# Mutating a minibinder against succinate dehydrogenase

The target was succinate dehydrogenase from Rhodobacterales, possibly a single domain of it.

Target sequence: MKARALALMAALPLTACVGFQDVADQLARQQARTFVNAEVERRFPGLDATPITNCVIDNASAQEIVTIAGGIALGNSDTASTTVSDILQRPATLQCTAGNYLDGLFRGLG

Starting binder: FSDKKISKSEAIKRGRAFLKSLNKFVEAANAAAASADGSSEEVREYYKSEHMERLKELVDFILYLKKNPPN

The two are predicted to dock like this:
Amino acid sequence: MKARALALMAALPLTACVGFQDVADQLARQQARTFVNAEVERRFPGLDATPITNCVIDNASAQEIVTIAGGIALGNSDTASTTVSDILQRPATLQCTAGNYLDGLFRGLG
Amino acid sequence: FSDKKISKSEAIKRGRAFLKSLNKFVEAANAAAASADGSSEEVREYYKSEHMERLKELVDFILYLKKNPPN
Repeated sequence: MKARALALMAALPLTACVGFQDVADQLARQQARTFVNAEVERRFPGLDATPITNCVIDNASAQEIVTIAGGIALGNSDTASTTVSDILQRPATLQCTAGNYLDGLFRGLG
Repeated sequence: FSDKKISKSEAIKRGRAFLKSLNKFVEAANAAAASADGSSEEVREYYKSEHMERLKELVDFILYLKKNPPN
């Protein structure tokens, strides 16, 4: 038990740093999704936030996702909210959003 | 919001009409961005405001149908 613990301390720092960008990107996307869901529910009470949230995340740059995630991870909610608003004001986000909601509507009315 | 419940076929017709109108609007906005001077903040703010208005119209329609399920 004791001898094996010594070997583990020496090996971790360098390989972990290189491998963490993919995990950090996945965590940032999850945290950004959490913030966007809350922001949409606040703006549009009663709306299922999932279709808008998917479109915001899909149309966000990697840097914008990190900024939005800061609304959860760091409490930078004003900056995160501004970034979400910028993405919502994009033509691609609006087309994505309308498609997602109306496709669901058409299937539900079938 | 004095309208009564609408039929399923009318809800689909309104949804399709919204998509058609939205696609025309987005095409016009993209054409203006490509041909307009990029320094005109008034043009950029106009289209940003119009995109948010189209989103609000969509959301209002979806919420209306949730409260008033079609027949």

Every structure and every verdict on binding here came from computation, not measurement.

## 1. R16I and L63F

R16I with L63F was predicted to be deleterious relative to the starting design, which remained the baseline. In the binder's first helix, Ile16 met the target's Phe106, as arginine had. In the second helix, Phe63 kept leucine's contacts with the target's Gly46 and Leu47. With the same partners on both sides, the contacts did not explain the decline.

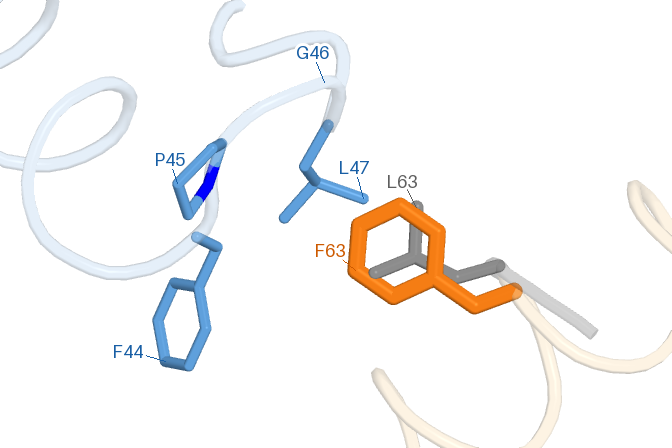
L63F beside the target's Gly46 and Leu47, with the old side chain gray, the new one orange and target residues blue. These views use one predicted model apiece and draw its polar contacts as dashes; the discussion ignores those that don't recur across predictions.

## 2. L55S and V59F

The prediction for L55S plus V59F was strongly deleterious. In the baseline, these second-helix residues shared the target's Phe44, with Leu55 also reaching target Leu94 and Val59 reaching target Leu47. The variant could not be placed reliably on the target. A small polar serine may have left this hydrophobic patch uncovered, or phenylalanine may have crowded it.

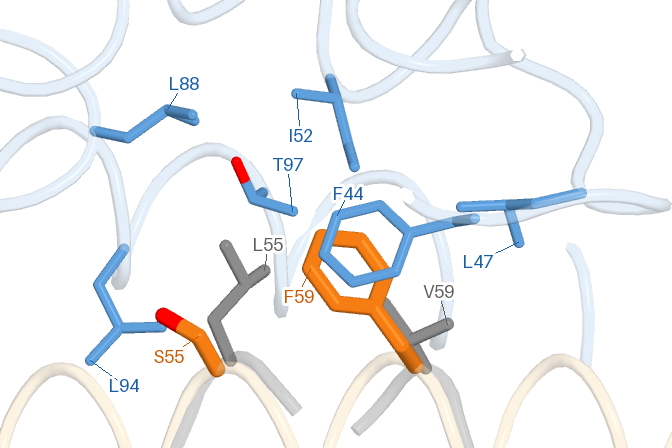
V59F and L55S laid onto the baseline's pose, near the target's Phe44, Leu47, Leu88 and Leu94.

## 3. L22V and K48R

Together, L22V and K48R were predicted to be beneficial, and this variant became the baseline. On the first helix, Leu22 had contacted only the target's Leu94, whereas Val22 reached Gln95 and Ala98 as well. On the second, Arg48 stayed against target Gln89 and preserved the positive charge.

The binder's Phe25 and Ala29 picked up target Leu94 and Pro91, respectively. Its His51 left target Pro91 and hydrogen-bonded to the target backbone at Leu88, while its Leu19 lost target Phe106. The shorter valine may have let the first helix settle closer, although neither mutation was tested alone.

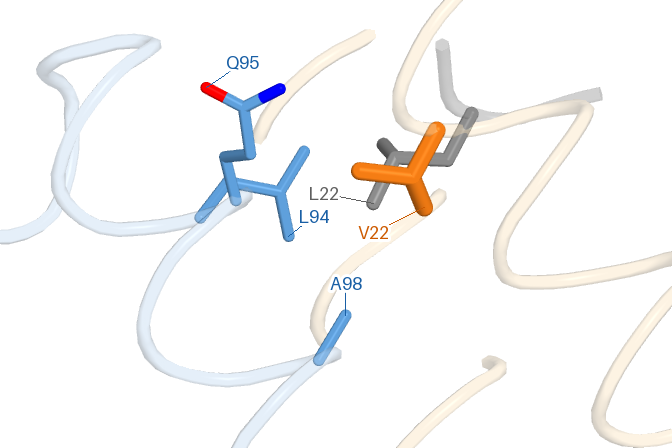
L22V with the target's Leu94, Gln95 and Ala98.

## 4. V26N and V59Y

Combining V26N with V59Y had a strongly deleterious predicted effect. On the first helix, Asn26 kept the target's Pro91 but lost Gln95. Tyr59 retained target Phe44 and Leu47 and added Pro45, including a hydrogen bond to its backbone. Other contacts shifted, and several gained in variant 3 disappeared. The new bond evidently could not offset the cost of a polar residue at 26, a bulky ring at 59, or both.

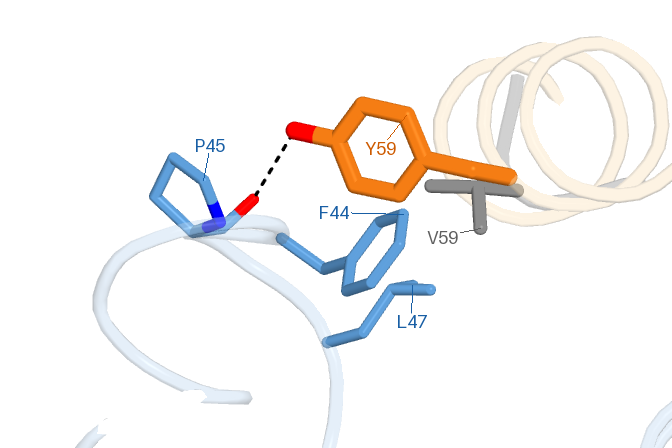
V59Y with the target's Phe44, Pro45 and Leu47.

## 5. R16S and N30Q

R16S and N30Q came out as deleterious in the prediction. The binder's Arg16 had rested against target Phe106, which serine hardly reached. Position 30, also on the first helix, only grazed target Pro91 with either amide. Losing a long side chain over the aromatic ring seemed the likelier cause.

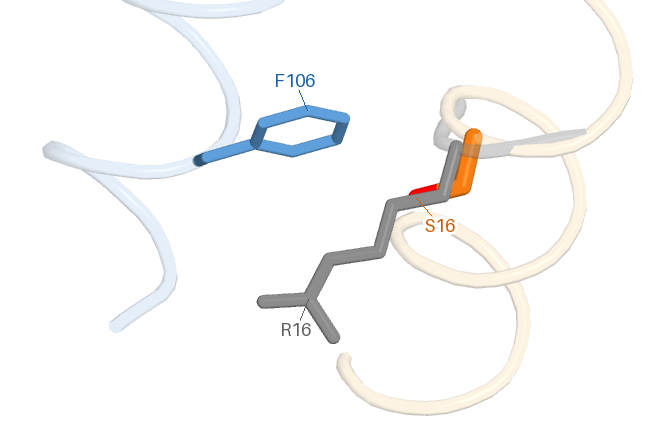
R16S beside the target's Phe106.

## 6. L19M and L65I

The pair L19M and L65I was predicted to be neutral and was not carried forward. On the first helix, Leu19 had contacted the target's Ala98, and methionine extended this to Gly99 and Leu102. Late in the second helix, Ile65 kept leucine's contact with target Leu105. Both swaps preserved hydrophobic character, and the longer reach brought no net gain.

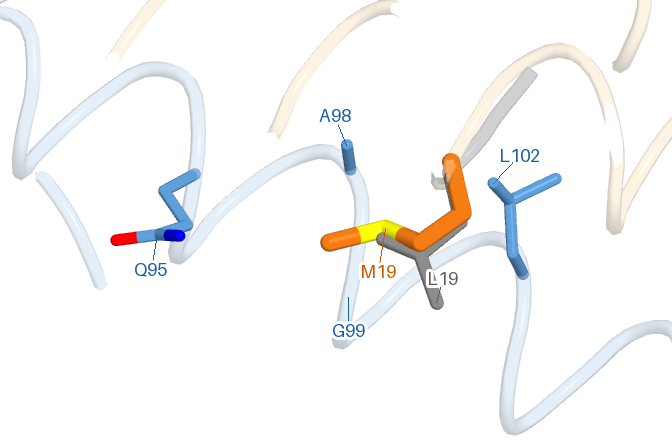
L19M near the target's Ala98, Gly99 and Leu102.

## 7. L19M and F61S

When L19M came with F61S, the predicted effect was strongly deleterious. No dependable arrangement of the complex emerged. In the baseline, Phe61 on the binder's second helix had covered the target's Leu102 and Leu105. Because Met19 had been tolerated in variant 6, suspicion fell mainly on serine, which offers little nonpolar surface to those leucines.

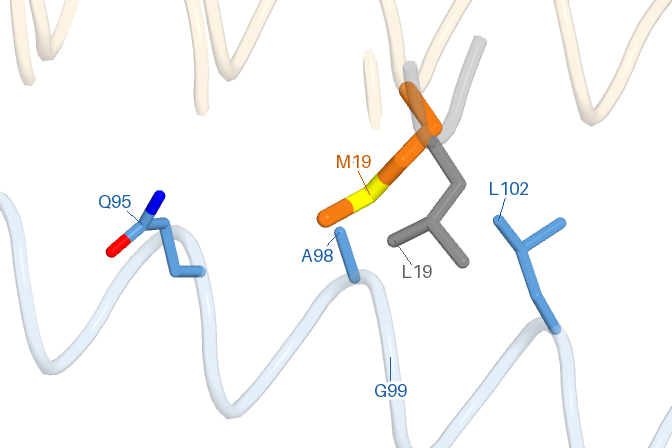
L19M with the target's Gln95, Ala98, Gly99 and Leu102.

## 8. L19I and V59M

A deleterious prediction followed from L19I and V59M. The binder's Ile19 moved from target Ala98 to Leu102 and Phe106, and its Val22 also lost Ala98. Met59 added target Tyr101 to valine's partners, while binder Leu55 gained target Leu88. Reaching more residues did not mean a better fit, perhaps because branching at 19 or extra length at 59 shifted the helices.

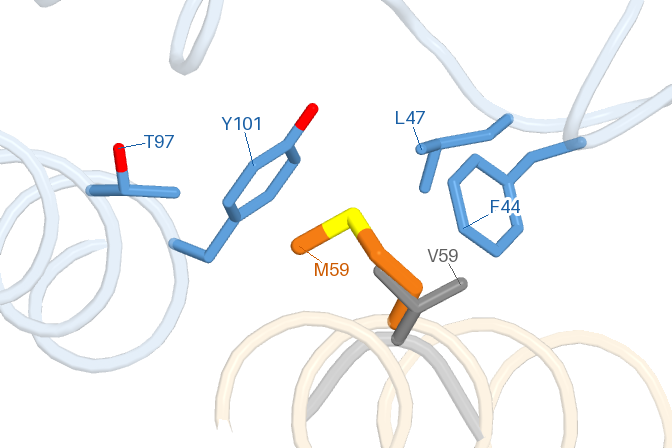
V59M among the target's Phe44, Leu47, Thr97 and Tyr101.

## 9. L55V and L58Y

L55V with L58Y was predicted to be severely deleterious. These second-helix leucines had faced the target's helix, Leu55 at its Leu94 and Leu58 at its Thr97, Ala98 and Leu102. The variant's position on the target was too uncertain to read new contacts. Valine may have been too short, or tyrosine too large and polar for the space.

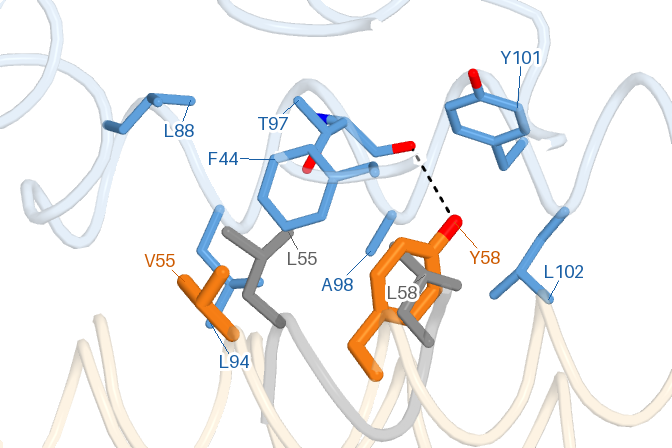
L58Y and L55V with the target's Leu94, Thr97, Ala98 and Leu102.

## 10. K8T and R48E

For K8T plus R48E, the computed outcome was deleterious. Early in the first helix, Thr8 kept lysine's contact with target Leu109, and Glu48 still met target Gln89. Nearby, the binder's His51 lost both its packing and its hydrogen bond with target Leu88 and gained Pro91. Reversing the charge at 48 may have disturbed this region, though K8T also removed a positive charge.

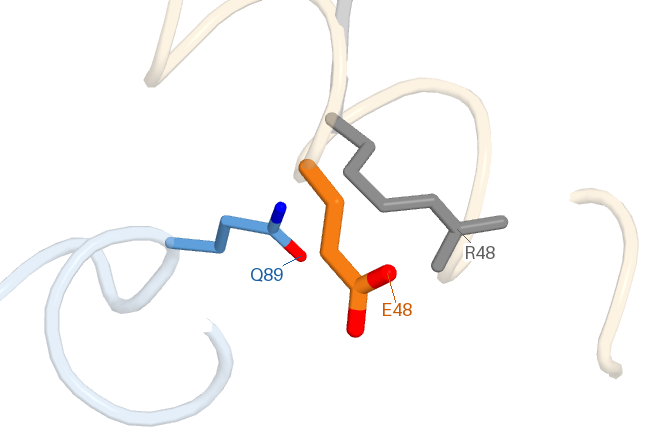
R48E beside the target's Gln89.

## 11. K24D and S39E

K24D and S39E were predicted to be beneficial, and both entered the baseline. Neither position, 24 in the first helix or 39 in the connecting loop, touched the target consistently before or after. The only contact change was that binder Met52 lost target Gln89, which did not explain the gain. An effect of the added negative charge was possible but unproven.

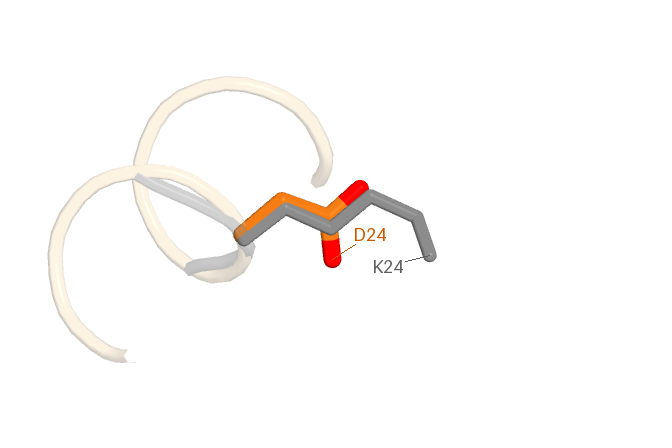
K24D on the binder, with no target residue close enough to draw.

## 12. G38A and I62L

Against the new baseline, G38A with I62L was predicted to be deleterious. Loop position 38 made no lasting target contact in either form. On the second helix, Leu62 kept isoleucine's partners, the target's Leu47 and Tyr101, but binder Leu58 lost Tyr101. Either that repacking or the loss of a flexible loop glycine could have mattered.

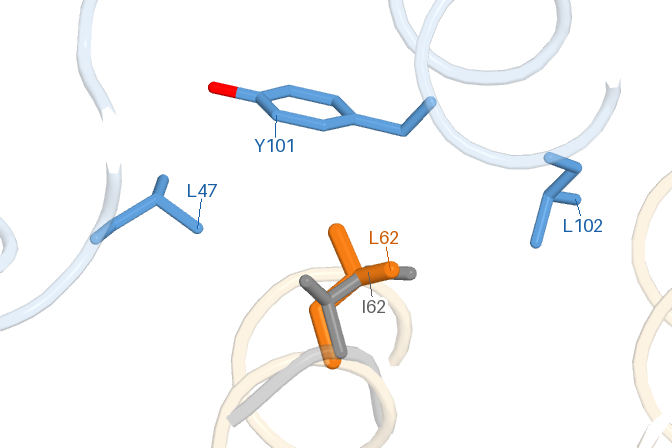
I62L with the target's Leu47, Tyr101 and Leu102.

## 13. I12L and H51G

I12L and H51G gave a neutral prediction, leaving the baseline in place. On the first helix, Leu12 held the target's Phe106 and Leu109 and added Gly110. The binder's His51 had hydrogen-bonded to the target backbone at Leu88 and Gln89 and lain against Gln89, Arg90 and Leu94, whereas glycine merely brushed Leu94. Either the histidine contributed less than its contacts suggested, or gains elsewhere balanced its loss.

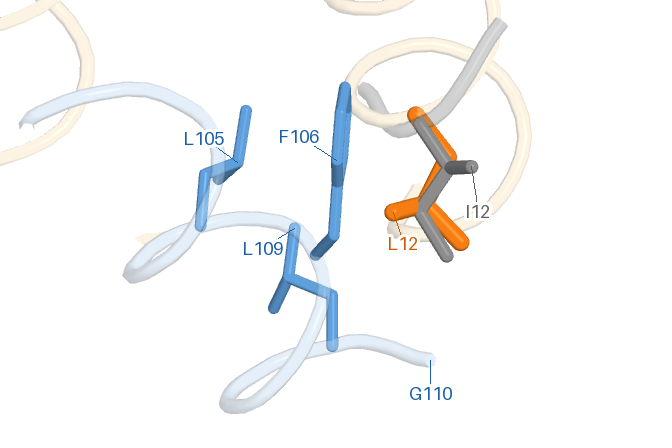
I12L near the target's Phe106, Leu109 and Gly110.

## 14. A11I and N30F

The first-helix mutations A11I and N30F were predicted to be strongly deleterious. Ile11 engaged the target's Leu105 and Leu109, which alanine had scarcely reached, but the binder's Phe61 and Pro70 lost their respective contacts with those same leucines. Phe30 lacked even asparagine's faint contact with target Pro91. Isoleucine may have displaced useful packing, while phenylalanine added hydrophobic surface with no steady target partner.

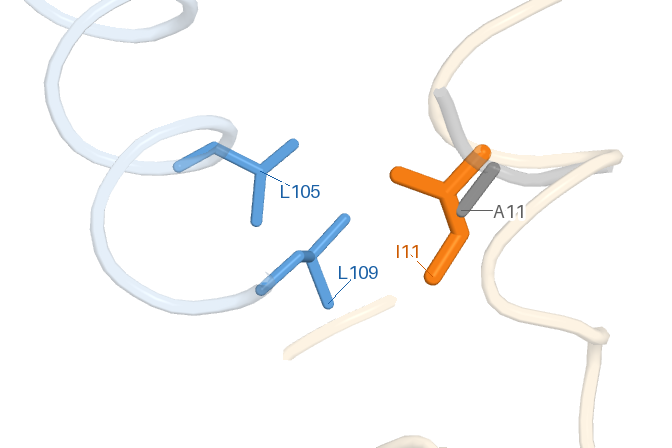
A11I beside the target's Leu105 and Leu109.

## 15. H51R and R54L

Pairing H51R with R54L was strongly deleterious by prediction. Arg51 kept the hydrogen bond to the target's Gln89 backbone, lost the one to Leu88, and exchanged Arg90 for Pro91. A turn further along, Leu54 still met target Leu94, but the binder's Phe25 and Leu55 both lost it. Poorer enclosure of that leucine was a plausible cause, though it could not be assigned to either mutation.

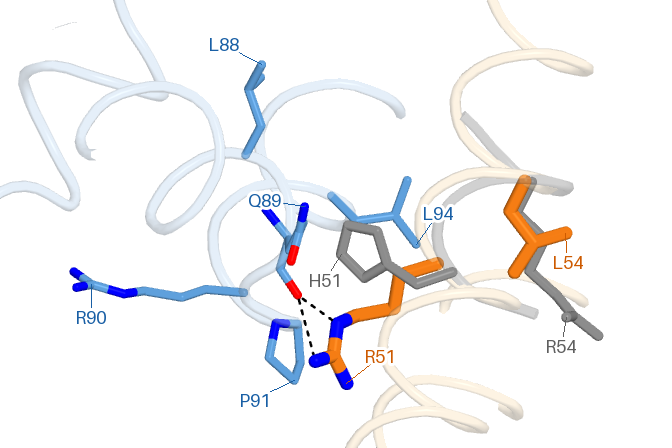
H51R and R54L with the target's Leu88, Gln89, Arg90, Pro91 and Leu94.

## 16. L19Y and I62L

The variant carrying L19Y and I62L was predicted to be deleterious. Tyr19 retained the target's Ala98 and Leu102 and added Gly99. Leu62 behaved as in variant 12, keeping its partners while binder Leu58 lost target Tyr101. The ring at 19 may have fitted poorly against the target helix, but the contacts did not settle this.

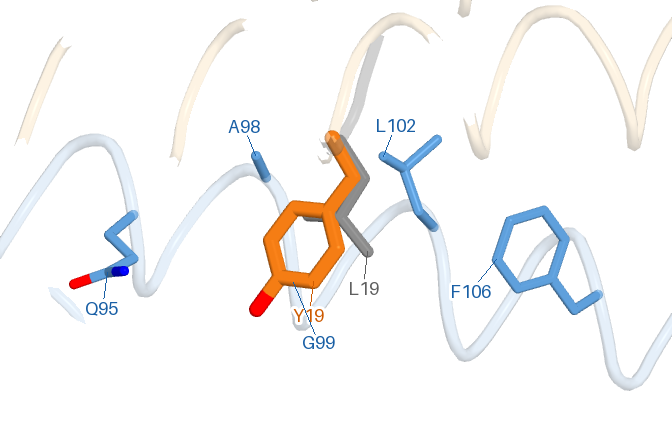
L19Y near the target's Ala98, Gly99 and Leu102.

## 17. L19Q and H51G

L19Q with H51G was neutral in the prediction and was not kept. Gln19 held target Leu102 but lost Ala98, and Gly51 again gave up histidine's hydrogen bonds and most of its packing. Binder Met52 regained target Gln89. This second neutral result with glycine strengthened the inference that those bonds were dispensable.

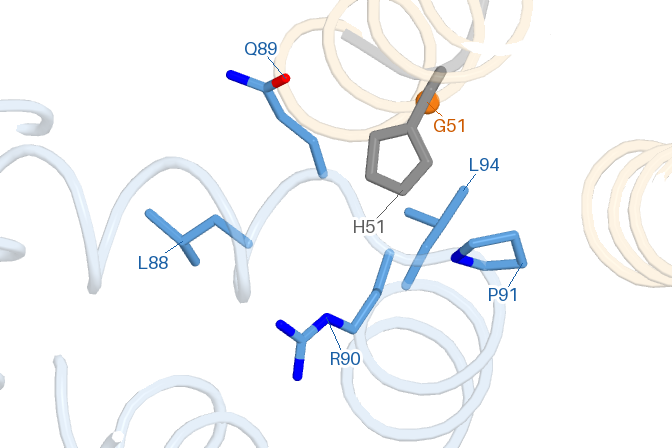
H51G with the target's Leu88, Gln89, Arg90 and Leu94.

## 18. H51T and I62L

H51T combined with I62L was predicted to be beneficial and became the baseline. Thr51 lost the backbone hydrogen bonds but stayed against the target's Gln89, Arg90 and Leu94. Binder Met52 gained target Leu88 and Gln89, and binder Phe25 gained target Pro91. Leu62 kept its partners, with binder Leu58 again losing target Tyr101.

Since I62L had appeared in two deleterious variants, threonine was the likelier contributor, though it was never tested alone. Its compact side chain may have preserved packing while letting its neighbors approach the target.

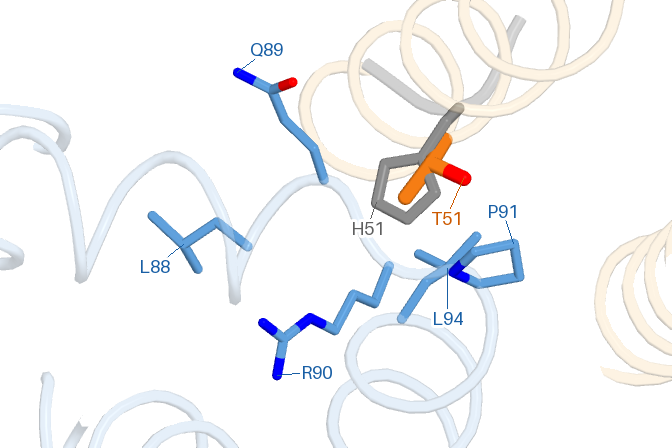
H51T with the target's Leu88, Gln89, Arg90, Pro91 and Leu94.

## The resulting design

Variant 18 was the best overall, with a large predicted improvement over the start. It carried L22V, K24D, S39E, K48R, H51T and I62L, and its interface was modelled with confidence.

Final binder: FSDKKISKSEAIKRGRAFLKSVNDFVEAANAAAASADGESEEVREYYRSETMERLKELVDFLLYLKKNPPN

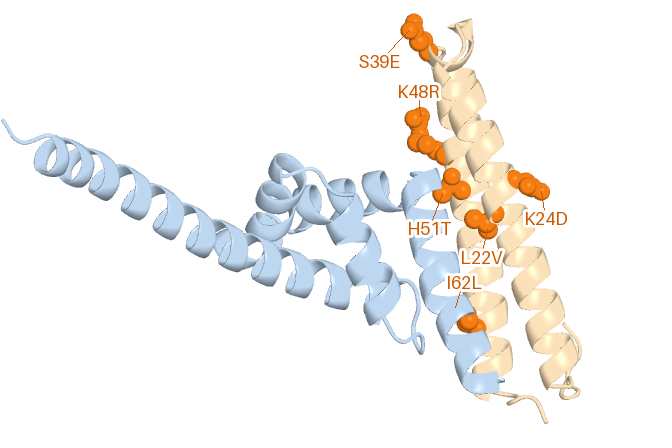
The whole final complex, with the target pale blue, the binder pale orange and side chains that differ from the start as orange spheres.

## What this target wants from a binder

The predictions favored a closely fitted hydrophobic face across both helices. On the binder's second helix, Leu55, Leu58 and Phe61 covered a target stripe running from Leu94 through Ala98 and Leu102 to Leu105. The binder's Leu55, Val59, Leu62 and Leu63 met the target loop around Phe44 and Leu47, and its Lys66 hydrogen-bonded to that loop's backbone at Gly46. The favored pattern was leucine at 55 and 58, a small branched residue at 59 and a large hydrophobe at 61.

On the first helix, Ile12 and the long Arg16 covered target Phe106. The binder's Val22, Phe25, Val26 and Ala29 supplied nonpolar packing along the target from Pro91 to Ala98, and its Asn23 hydrogen-bonded to target Gln95. Near target Gln89, the best design had a positive residue at binder position 48 and a compact threonine at 51. Acidic residues at 24 and 39 were favored as a pair, for reasons the contacts left open.

Because mutations came in pairs, the warnings about single positions remain inferences. The predictions disfavored variants that shrank 16, 55 or 61, enlarged 11, 58 or 59, made 26 polar, reversed the charge at 48, or combined Arg51 with Leu54. Extra contacts and hydrogen bonds were a poor guide by themselves, and the predicted gains at the interface came with modest swaps that preserved the hydrophobic face.